# Designing a nanobody against TonB

The target is the energy transducer TonB from Telluribacter. The binder is a nanobody, numbered sequentially along its chain rather than by an antibody scheme.

Target sequence: MKRQLMLLLALAGLWTMAGTPAAYAQSEEKIYTEVDKSPEFPGGVRAMYEYLARNIQYPTMAARNKVQGKVMTTFVVGEDGTIRDITVKSGVNKEVDQEAVRVIKRMPKWVPGELQGQRVAVQYNLPINFQVE

Starting nanobody: QVQLQESGGGVVGPGGSLRLACAFSGRITSNSNIAWFRQTPGEERDFVAAIYDFNDATSYGDFVEGRFTITRDNAKNTVNLQMNFLKPEDTADYYCAAFNVGALKDFYRYWGQGTQVTVSS

Folding the sequences together gives this model.
Amino acid sequence: MKRQLMLLLALAGLWTMAGTPAAYAQSEEKIYTEVDKSPEFPGGVRAMYEYLARNIQYPTMAARNKVQGKVMTTFVVGEDGTIRDITVKSGVNKEVDQEAVRVIKRMPKWVPGELQGQRVAVQYNLPINFQVE
Amino acid sequence: QVQLQESGGGVVGPGGSLRLACAFSGRITSNSNIAWFRQTPGEERDFVAAIYDFNDATSYGDFVEGRFTITRDNAKNTVNLQMNFLKPEDTADYYCAAFNVGALKDFYRYWGQGTQVTVSS
């Protein structure tokens, strides 16, 4: 349960009005990993997989050399559904990893995640399996 | 070479249940994305359900209306479709297909031969 997080944000807001100390006046975006509603590609998981299939371009040399495997990506879906902070947590090689990042960067806005009825920024982990066959 | 094989089709009365299995082998593994489609003669294939390689996420065609459940059984190398509350409109040949979003070629590269489901009116 993330009820304590709501209290901290409320206290930070109140302290700003009352001459809040510098540490509490810092406006930092909270990025969640556990939420009530996960962020979602527009149209749902099927639409996301159809997008990946249509847009992935297997790098030519990787395909020729039978380089394959799972690229573990992570990114943030913001409160407004924008994608940012795309990184590769575990990769295959430079070209394959760059292709995974490219297709994620080109995604449309997502439906943002929700915690206690409020839209929040959420860290999303997406494995992309590159397979020569 | 056969890499997907459907089974479990048959004849049932309205409101009955069937459990279809899609056995996979070869290049299709327990981490593959697998979907079920259905087709009546002279019509295009309709999407029924899919199970994905990411956390076994699932999706269903609108006509399913919560009546079917797709699951993966890694011990048996199958993807199963539990079909409940069957209607005459569910009468069709049911096919499984496999795909990989990072593959070089067509989205649904491998297809099974199908299994017939008949819901008597």
């Amino acid at each position: 349960m993330k009820r304590q997080l709501m209290l901290l944000l409320a206290l930070a807001g109140l302290w700003t009005m009352a001459g809040t100390p510098a540490a509490y006046a810092q406006s930092e975006e909270k990025i969640y990993t556990e939420v009530d509603k996960s962020p979602e590609f527009p149209g749902g998981v099927r639409a996301m997989y159809e997008y990946l299939a249509r847009n992935i371009q297997y790098p030519t040399m990787a395909a020729r050399n039978k380089v394959q495997g799972k690229v573990m990506t992570t990114f943030v879906v913001g409160e407004d559904g924008t994608i940012r902070d795309i990184t590769v947590k575990s990769g295959v090689n430079k070209e394959v990893d760059q292709e995974a990042v490219r297709v994620i960067k080109r995604m449309p806005k997502w439906v943002p995640g929700e915690l206690q009825g409020q839209r929040v920024a959420v860290q999303y982990n997406l494995p992309i399996n590159f397979q020569v066959e | 070479q056969v890499q997907l094989q459907e089974s479990g089709g048959g004849v049932v009365g309205p409101g009955g249940s069937l459990r279809l299995a899609c056995a996979f082998s070869g290049r299709i593994t327990s981490n593959s994305n697998i979907a079920w489609f259905r087709q009546t003669p002279g019509e295009e294939r309709d999407f029924v359900a899919a199970i994905y390689d990411f956390n076994d996420a699932t999706s269903y065609g609108d006509f399913v209306e919560g009546r079917f459940t797709i699951t993966r059984d890694n011990a048996k190398n199958t993807v199963n479709l539990q079909m409940n509350f069957l209607k005459p409109e569910d009468t069709a040949d049911y096919y499984c297909a496999a795909f990989n979003v990072g593959a070089l070629k067509d989205f649904y590269r491998y297809w099974g031969q199908g299994t017939q489901v008949t819901v008597s009116s």

The site on TonB spans a helix bearing Val45, Tyr49, Leu52 and Ala53, a loop with Ile56 and Tyr58, and strands containing Lys70 and Tyr124 through Phe130. It ends in a loop running from Gln131 to Glu133.

Every structure here is computed, and each verdict on binding comes from those models rather than from measurement.

## S59W/G102L

Does binding go up, go down or stay flat after S59W/G102L?

Prediction: Down, sharply.

The binder's Ser59, in CDR2, only grazes the target's Val45 and Arg46, while Gly102, in CDR3, sits lightly against Ile56, Tyr58 and Asn129 through Gln131. With both enlarged, the model cannot place the nanobody reliably, and neither change can be blamed alone.

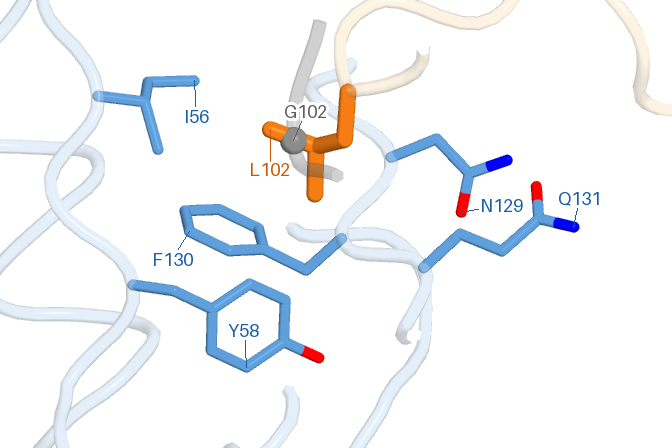
G102L near the target's Ile56, Tyr58 and Phe130, with the old side chain gray, the new one orange and target residues blue. Dashes in these pictures mark polar contacts in a single prediction; only those that persist from model to model count as bonds in the text.

## F54V/G102R/F107Y

True or false: the F54V/G102R/F107Y variant binds less tightly than the best design so far.

Prediction: False; binding is roughly equal.

In CDR2, Val54 keeps phenylalanine's contact with the target's Tyr124 and trades Asn125 and Pro127 for Tyr49. The binder's Asp53 swaps a hydrogen bond to Tyr49 for a salt bridge with Lys70. In CDR3, Arg102 hydrogen-bonds to the backbone of the target's Val132 and Glu133, and Tyr107 touches the same helix residues as Phe107. Gains and losses may cancel, and the starting design stays.

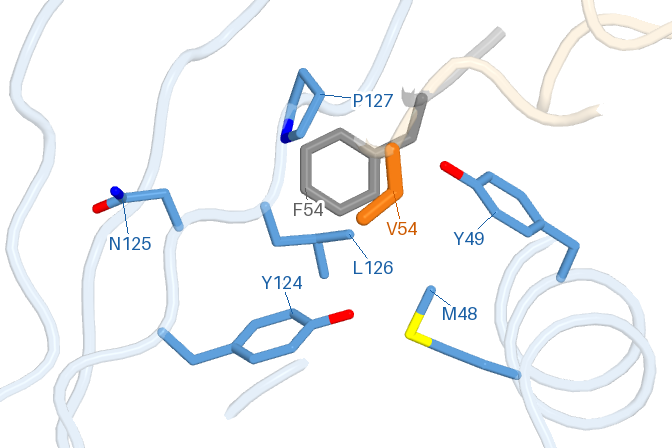
F54V beside the target's Tyr49 and Tyr124 through Pro127.

## N100Q/G102M

What would you expect N100Q/G102M to do to binding strength, if anything?

Prediction: Probably weaken it.

The binder's Asn100, in CDR3, hydrogen-bonds to the target's Gln131. Glutamine offers the same amide on a longer arm, and methionine adds bulk at position 102. Either might disturb the fit, but the modelled complex is too uncertain to tell.

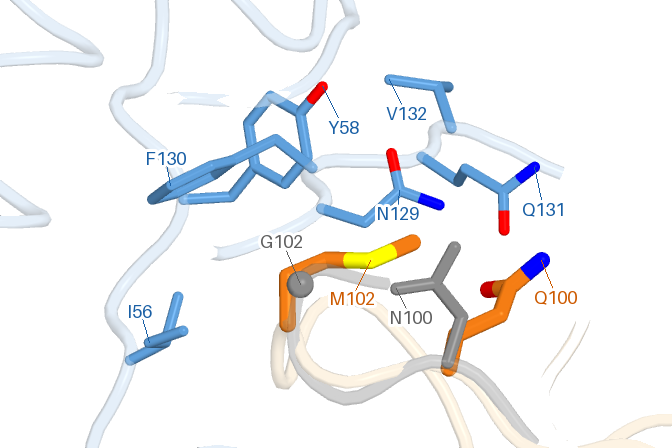
N100Q/G102M near the target's Tyr58 and Asn129 through Val132.

## F99N/L104F

Does F99N/L104F improve binding, or is it a liability?

Prediction: It's a major liability.

In CDR3, Phe99 rests on the target's Tyr49, and Leu104 on Tyr58, Ala63 and Val132. One hydrophobic side chain becomes polar and the other bulkier. No dependable structure emerges to show which matters more.

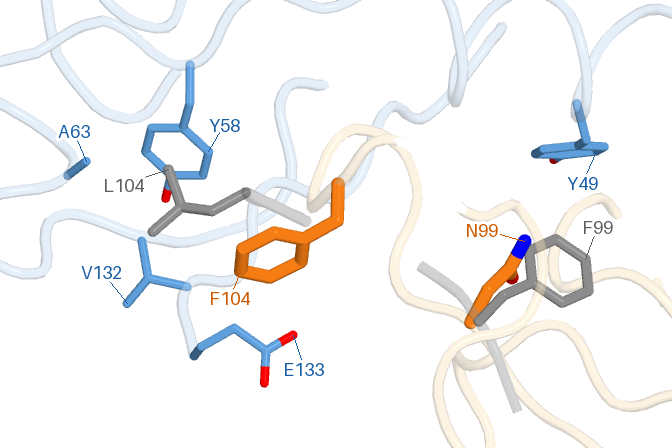
F99N/L104F with the target's Tyr49, Tyr58, Ala63 and Val132.

## S59L/G102A

After S59L/G102A, is binding up, down or flat?

Prediction: Far down.

The binder's Ser59 becomes hydrophobic at the edge of the target helix, and Gly102 gains only a methyl group. Where the nanobody sits becomes uncertain, so contacts offer no explanation. As with S59W/G102L, position 59 could be responsible.

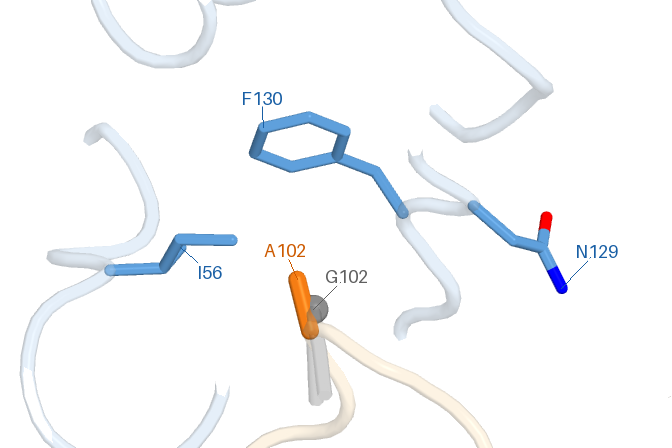
G102A near the target's Ile56, Asn129 and Phe130.

## G102S/L104P

True or false: G102S/L104P loosens binding relative to the best design so far.

Prediction: False; it binds more tightly.

Where glycine made only glancing contact, the binder's Ser102 nestles against the target's Tyr58 and Phe130 and hydrogen-bonds to the Gln131 backbone. Pro104 gives up leucine's hydrophobic contacts, though its ring may stiffen CDR3. The binder's Asn100 and Tyr110 gain hydrogen bonds to Glu133, while Arg27 loses its salt bridge there and Asn100 its bond to Gln131.

A small polar residue plausibly suits the target's exposed backbone, but the credit belongs to the pair. Both changes carry forward.

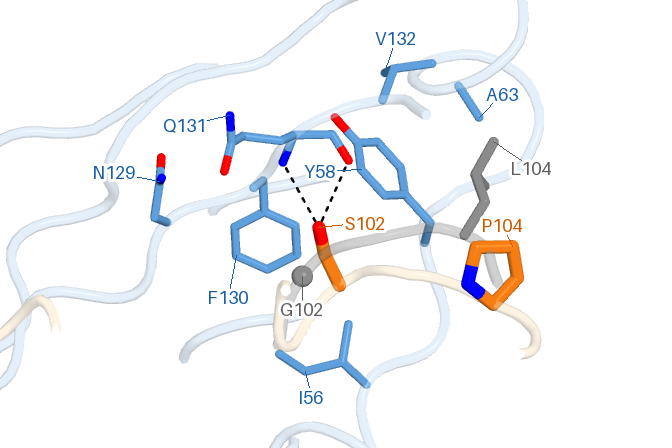
G102S/L104P among the target's Tyr58, Phe130, Gln131 and Val132.

## N31R/N33M/V101S

How, if at all, should N31R/N33M/V101S affect binding?

Prediction: It probably weakens it greatly.

In CDR1, Asn31 brushes the target's Lys70 and Asn33 lies against Tyr49. In CDR3, Val101 fills a hydrophobic patch formed by the target's Tyr49, Leu52 and Ile56. Serine would cover that patch poorly, and arginine could repel Lys70. These remain inferences, because the variant has no trustworthy placement.

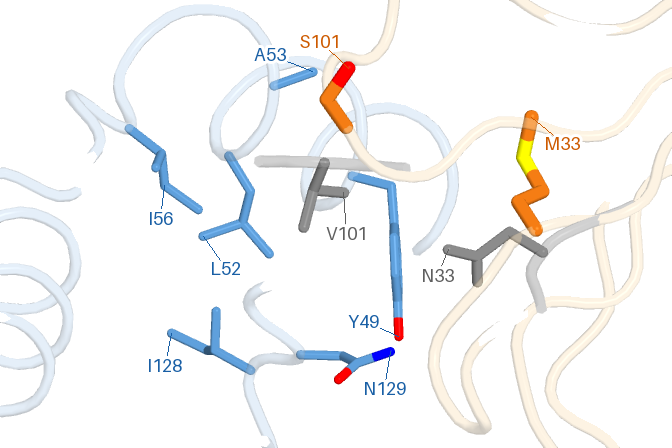
N33M/V101S laid onto the earlier design's pose, near the target's Tyr49, Leu52 and Ile56.

## F54V/D106R

Is F54V/D106R an improvement for binding, or a liability?

Prediction: It improves binding.

The binder's Val54 keeps the backbone hydrogen bond to the target's Tyr49, now leans on that residue too, and still touches Tyr124, Leu126 and Pro127. The binder's Asp53 forms a salt bridge with Lys70 and Asn31 hydrogen-bonds to it, although Asp53 loses its bond to Tyr49, and Asn100 and Tyr110 lose theirs to Glu133.

The salt bridge also appeared with the earlier F54V, so valine may let CDR2 settle differently. Neither Asp106 nor Arg106, in CDR3, holds a lasting target contact, leaving that change's role unexplained. Both changes are kept.

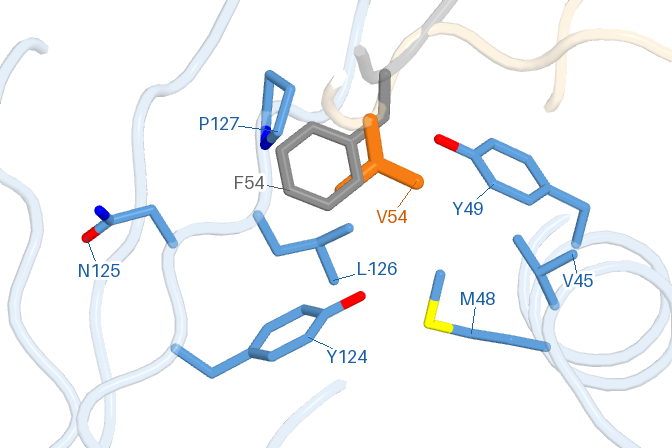
F54V between the target's Tyr49 and the strand from Tyr124 to Pro127.

## D53N/V101I/R109A

Up, down or flat: where does D53N/V101I/R109A take binding?

Prediction: Steeply down.

Asparagine removes the charge with which the binder's Asp53 pairs with the target's Lys70. Alanine strips away the CDR3 side chain that lies against Glu133, and isoleucine enlarges Val101 on the hydrophobic patch. Any could contribute, and the model settles on no clear arrangement.

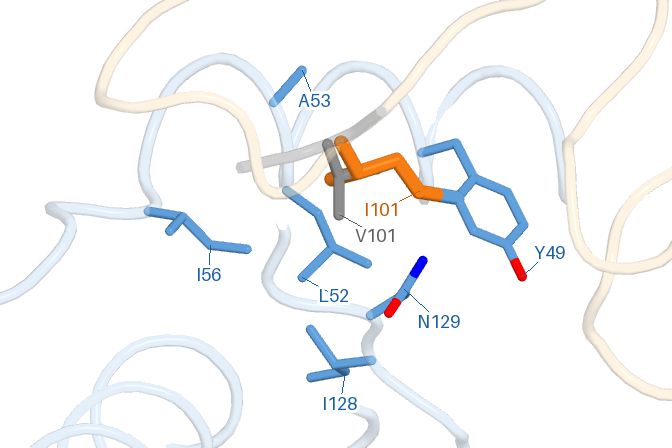
V101I near the target's Tyr49, Leu52 and Ile56.

## F99Y/V101I/S102Q

True or false: F99Y/V101I/S102Q binds more weakly than the best design so far.

Prediction: True, it binds less tightly.

The binder's Tyr99 only skims the target's Tyr49, and Ile101 keeps Leu52 and Ile56 but loses Tyr49. Gln102 reaches to Glu133, abandoning serine's contacts with Tyr58, Phe130 and the Gln131 backbone. CDR3 seems to loosen on both helix and strand.

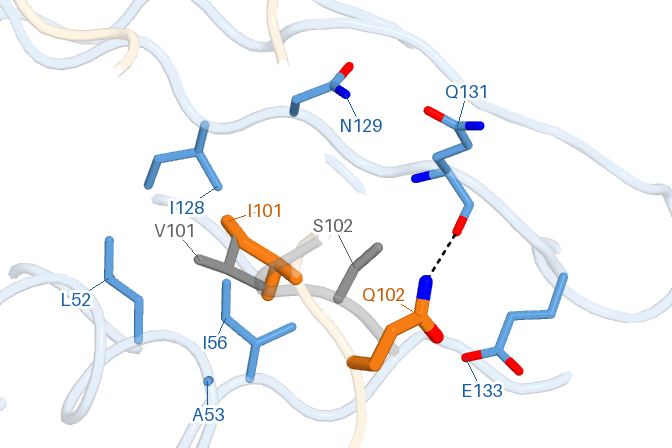
V101I/S102Q with the target's Leu52, Ile56, Gln131 and Glu133.

## N31T/F107V

What effect, if any, would you expect from N31T/F107V?

Prediction: Probably weaker binding.

The binder's Thr31 hydrogen-bonds to the target's Asn129 instead of Lys70. Val107 keeps Glu50 and picks up Arg54, but leaves Tyr49 and Ala53. The binder's Val54 also slips off Tyr124 and Leu126. Losing hold of Lys70 and the strand may explain the decline, though the changes are not separated.

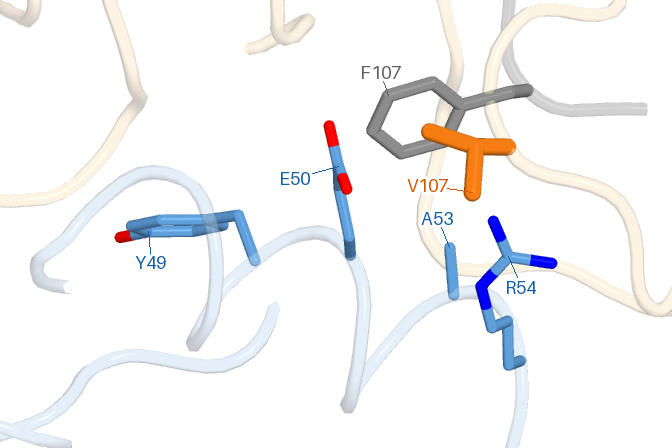
F107V beside the target's Tyr49, Glu50, Ala53 and Arg54.

## V101I/S102G

Does V101I/S102G help binding or hurt it?

Prediction: It hurts badly.

The binder's Ile101 again loses the target's Tyr49, this time touching Ile128. Returning position 102 to glycine removes the hydrogen bond to the Gln131 backbone and the snug fit against Tyr58 and Phe130. The binder's Val54 loses Tyr124 and Leu126 as well. Every design with V101I has fallen back, suggesting a tight fit for valine, but the change never appears alone.

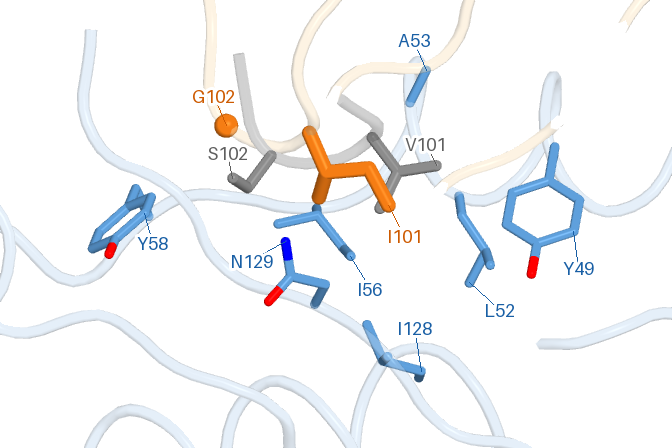
V101I/S102G near the target's Tyr49, Leu52, Ile56, Tyr58 and Ile128.

## F99L/A103G/F107G

With F99L/A103G/F107G, does binding rise, fall or hold level?

Prediction: It rises.

The binder's Leu99 preserves the contact with the target's Tyr49. Gly103 brushes Tyr58, Gln131 and Val132, where alanine had no consistent contact, and Gly107 surrenders all of phenylalanine's contacts with the helix. Yet their CDR3 neighbors gain: Val101 reaches the target's Ala53, Ser102 meets Ile56, and Arg106 hydrogen-bonds to the Ala53 backbone.

Less bulk and more backbone freedom may let the loop lie closer. All three changes carry forward.

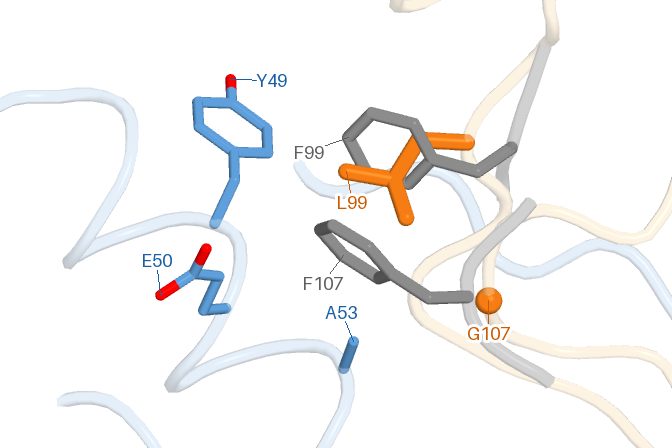
F99L/F107G beside the target's Tyr49, Glu50 and Ala53.

## N31V/L99I/S102T

True or false: N31V/L99I/S102T has a weaker hold than the best design so far.

Prediction: True, much weaker.

The binder's Val31 cannot make asparagine's side-chain hydrogen bond to the target's Lys70, and Ile99 comes away from Tyr49. Thr102 still bonds to the Gln131 backbone but loses Ile56, Tyr58 and serine's bond to the Asn129 backbone. All three new side chains branch close to the main chain, which may fit these spots poorly.

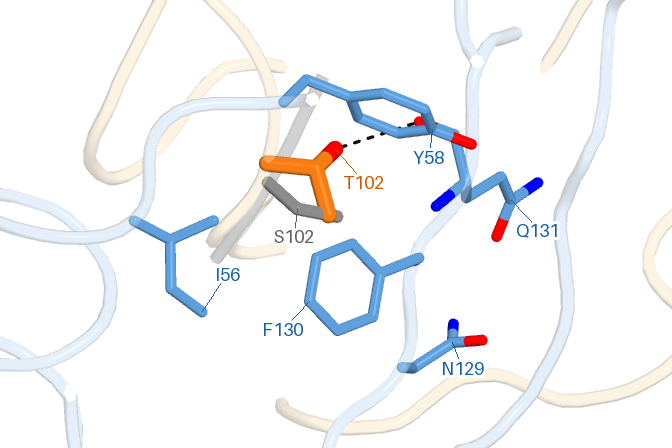
S102T among the target's Ile56, Tyr58 and Asn129 through Gln131.

## S102L/G103R/R106I

What is S102L/G103R/R106I likely to do to binding?

Prediction: Probably weaken it severely.

The binder's Leu102 loses serine's packing and hydrogen bonds, merely grazing the target's Glu133, and Arg103 only brushes Ala53. Ile106 lacks arginine's bonds to the Ala53 and Ile56 backbone. The binder's Val101 also leaves Tyr49 and Ala53. A new salt bridge from Arg109 to Glu133 apparently cannot compensate.

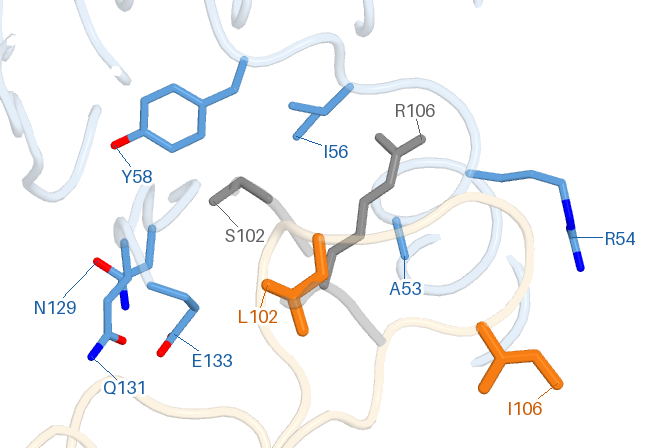
S102L/R106I near the target's Ala53, Ile56, Tyr58, Gln131 and Glu133.

## What this target wants

The best design overall carries F54V/F99L/G102S/A103G/L104P/D106R/F107G. It is predicted to bind far better than the start, with a confidently modelled interface.

Final nanobody: QVQLQESGGGVVGPGGSLRLACAFSGRITSNSNIAWFRQTPGEERDFVAAIYDVNDATSYGDFVEGRFTITRDNAKNTVNLQMNFLKPEDTADYYCAALNVSGPKRGYRYWGQGTQVTVSS

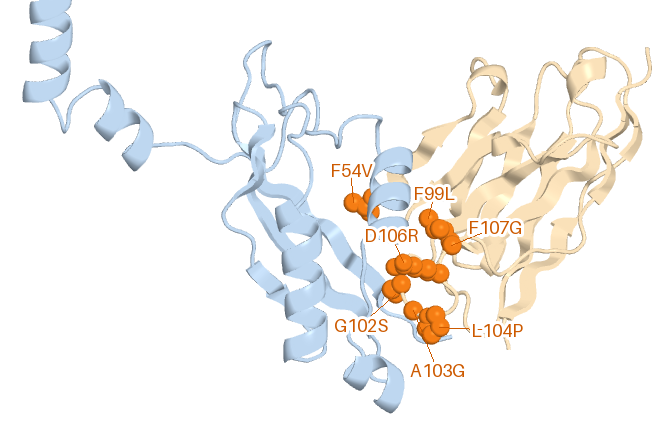
The whole final complex, with TonB pale blue, the nanobody pale orange and side chains that differ from the start as orange spheres.

The predictions favor compact hydrophobic side chains around the target's Tyr49: valine at binder position 101 over Leu52, Ala53 and Ile56, leucine at 99, and valine at 54 reaching toward Tyr124, Leu126 and Pro127. The binder's Asn33, Phe47 and Tyr52, retained from the start, also cover the helix.

For polar contacts, they favor serine at binder position 102, bonding to the backbone of the target's Asn129 and Gln131, and arginine at 106, bonding to that of Ala53 and Ile56. The binder's Asn31 and Asp53 hold Lys70, and Lys105 pairs with Glu133. Glycines at 103 and 107 and proline at 104 may help CDR3 take up this shape.

The predictions disfavor replacing the binder's Val101 or Ser102, removing Lys70's partners, or putting large hydrophobic residues at 59. Because the changes always come in groups, these preferences are firmer for the combinations than for any single residue.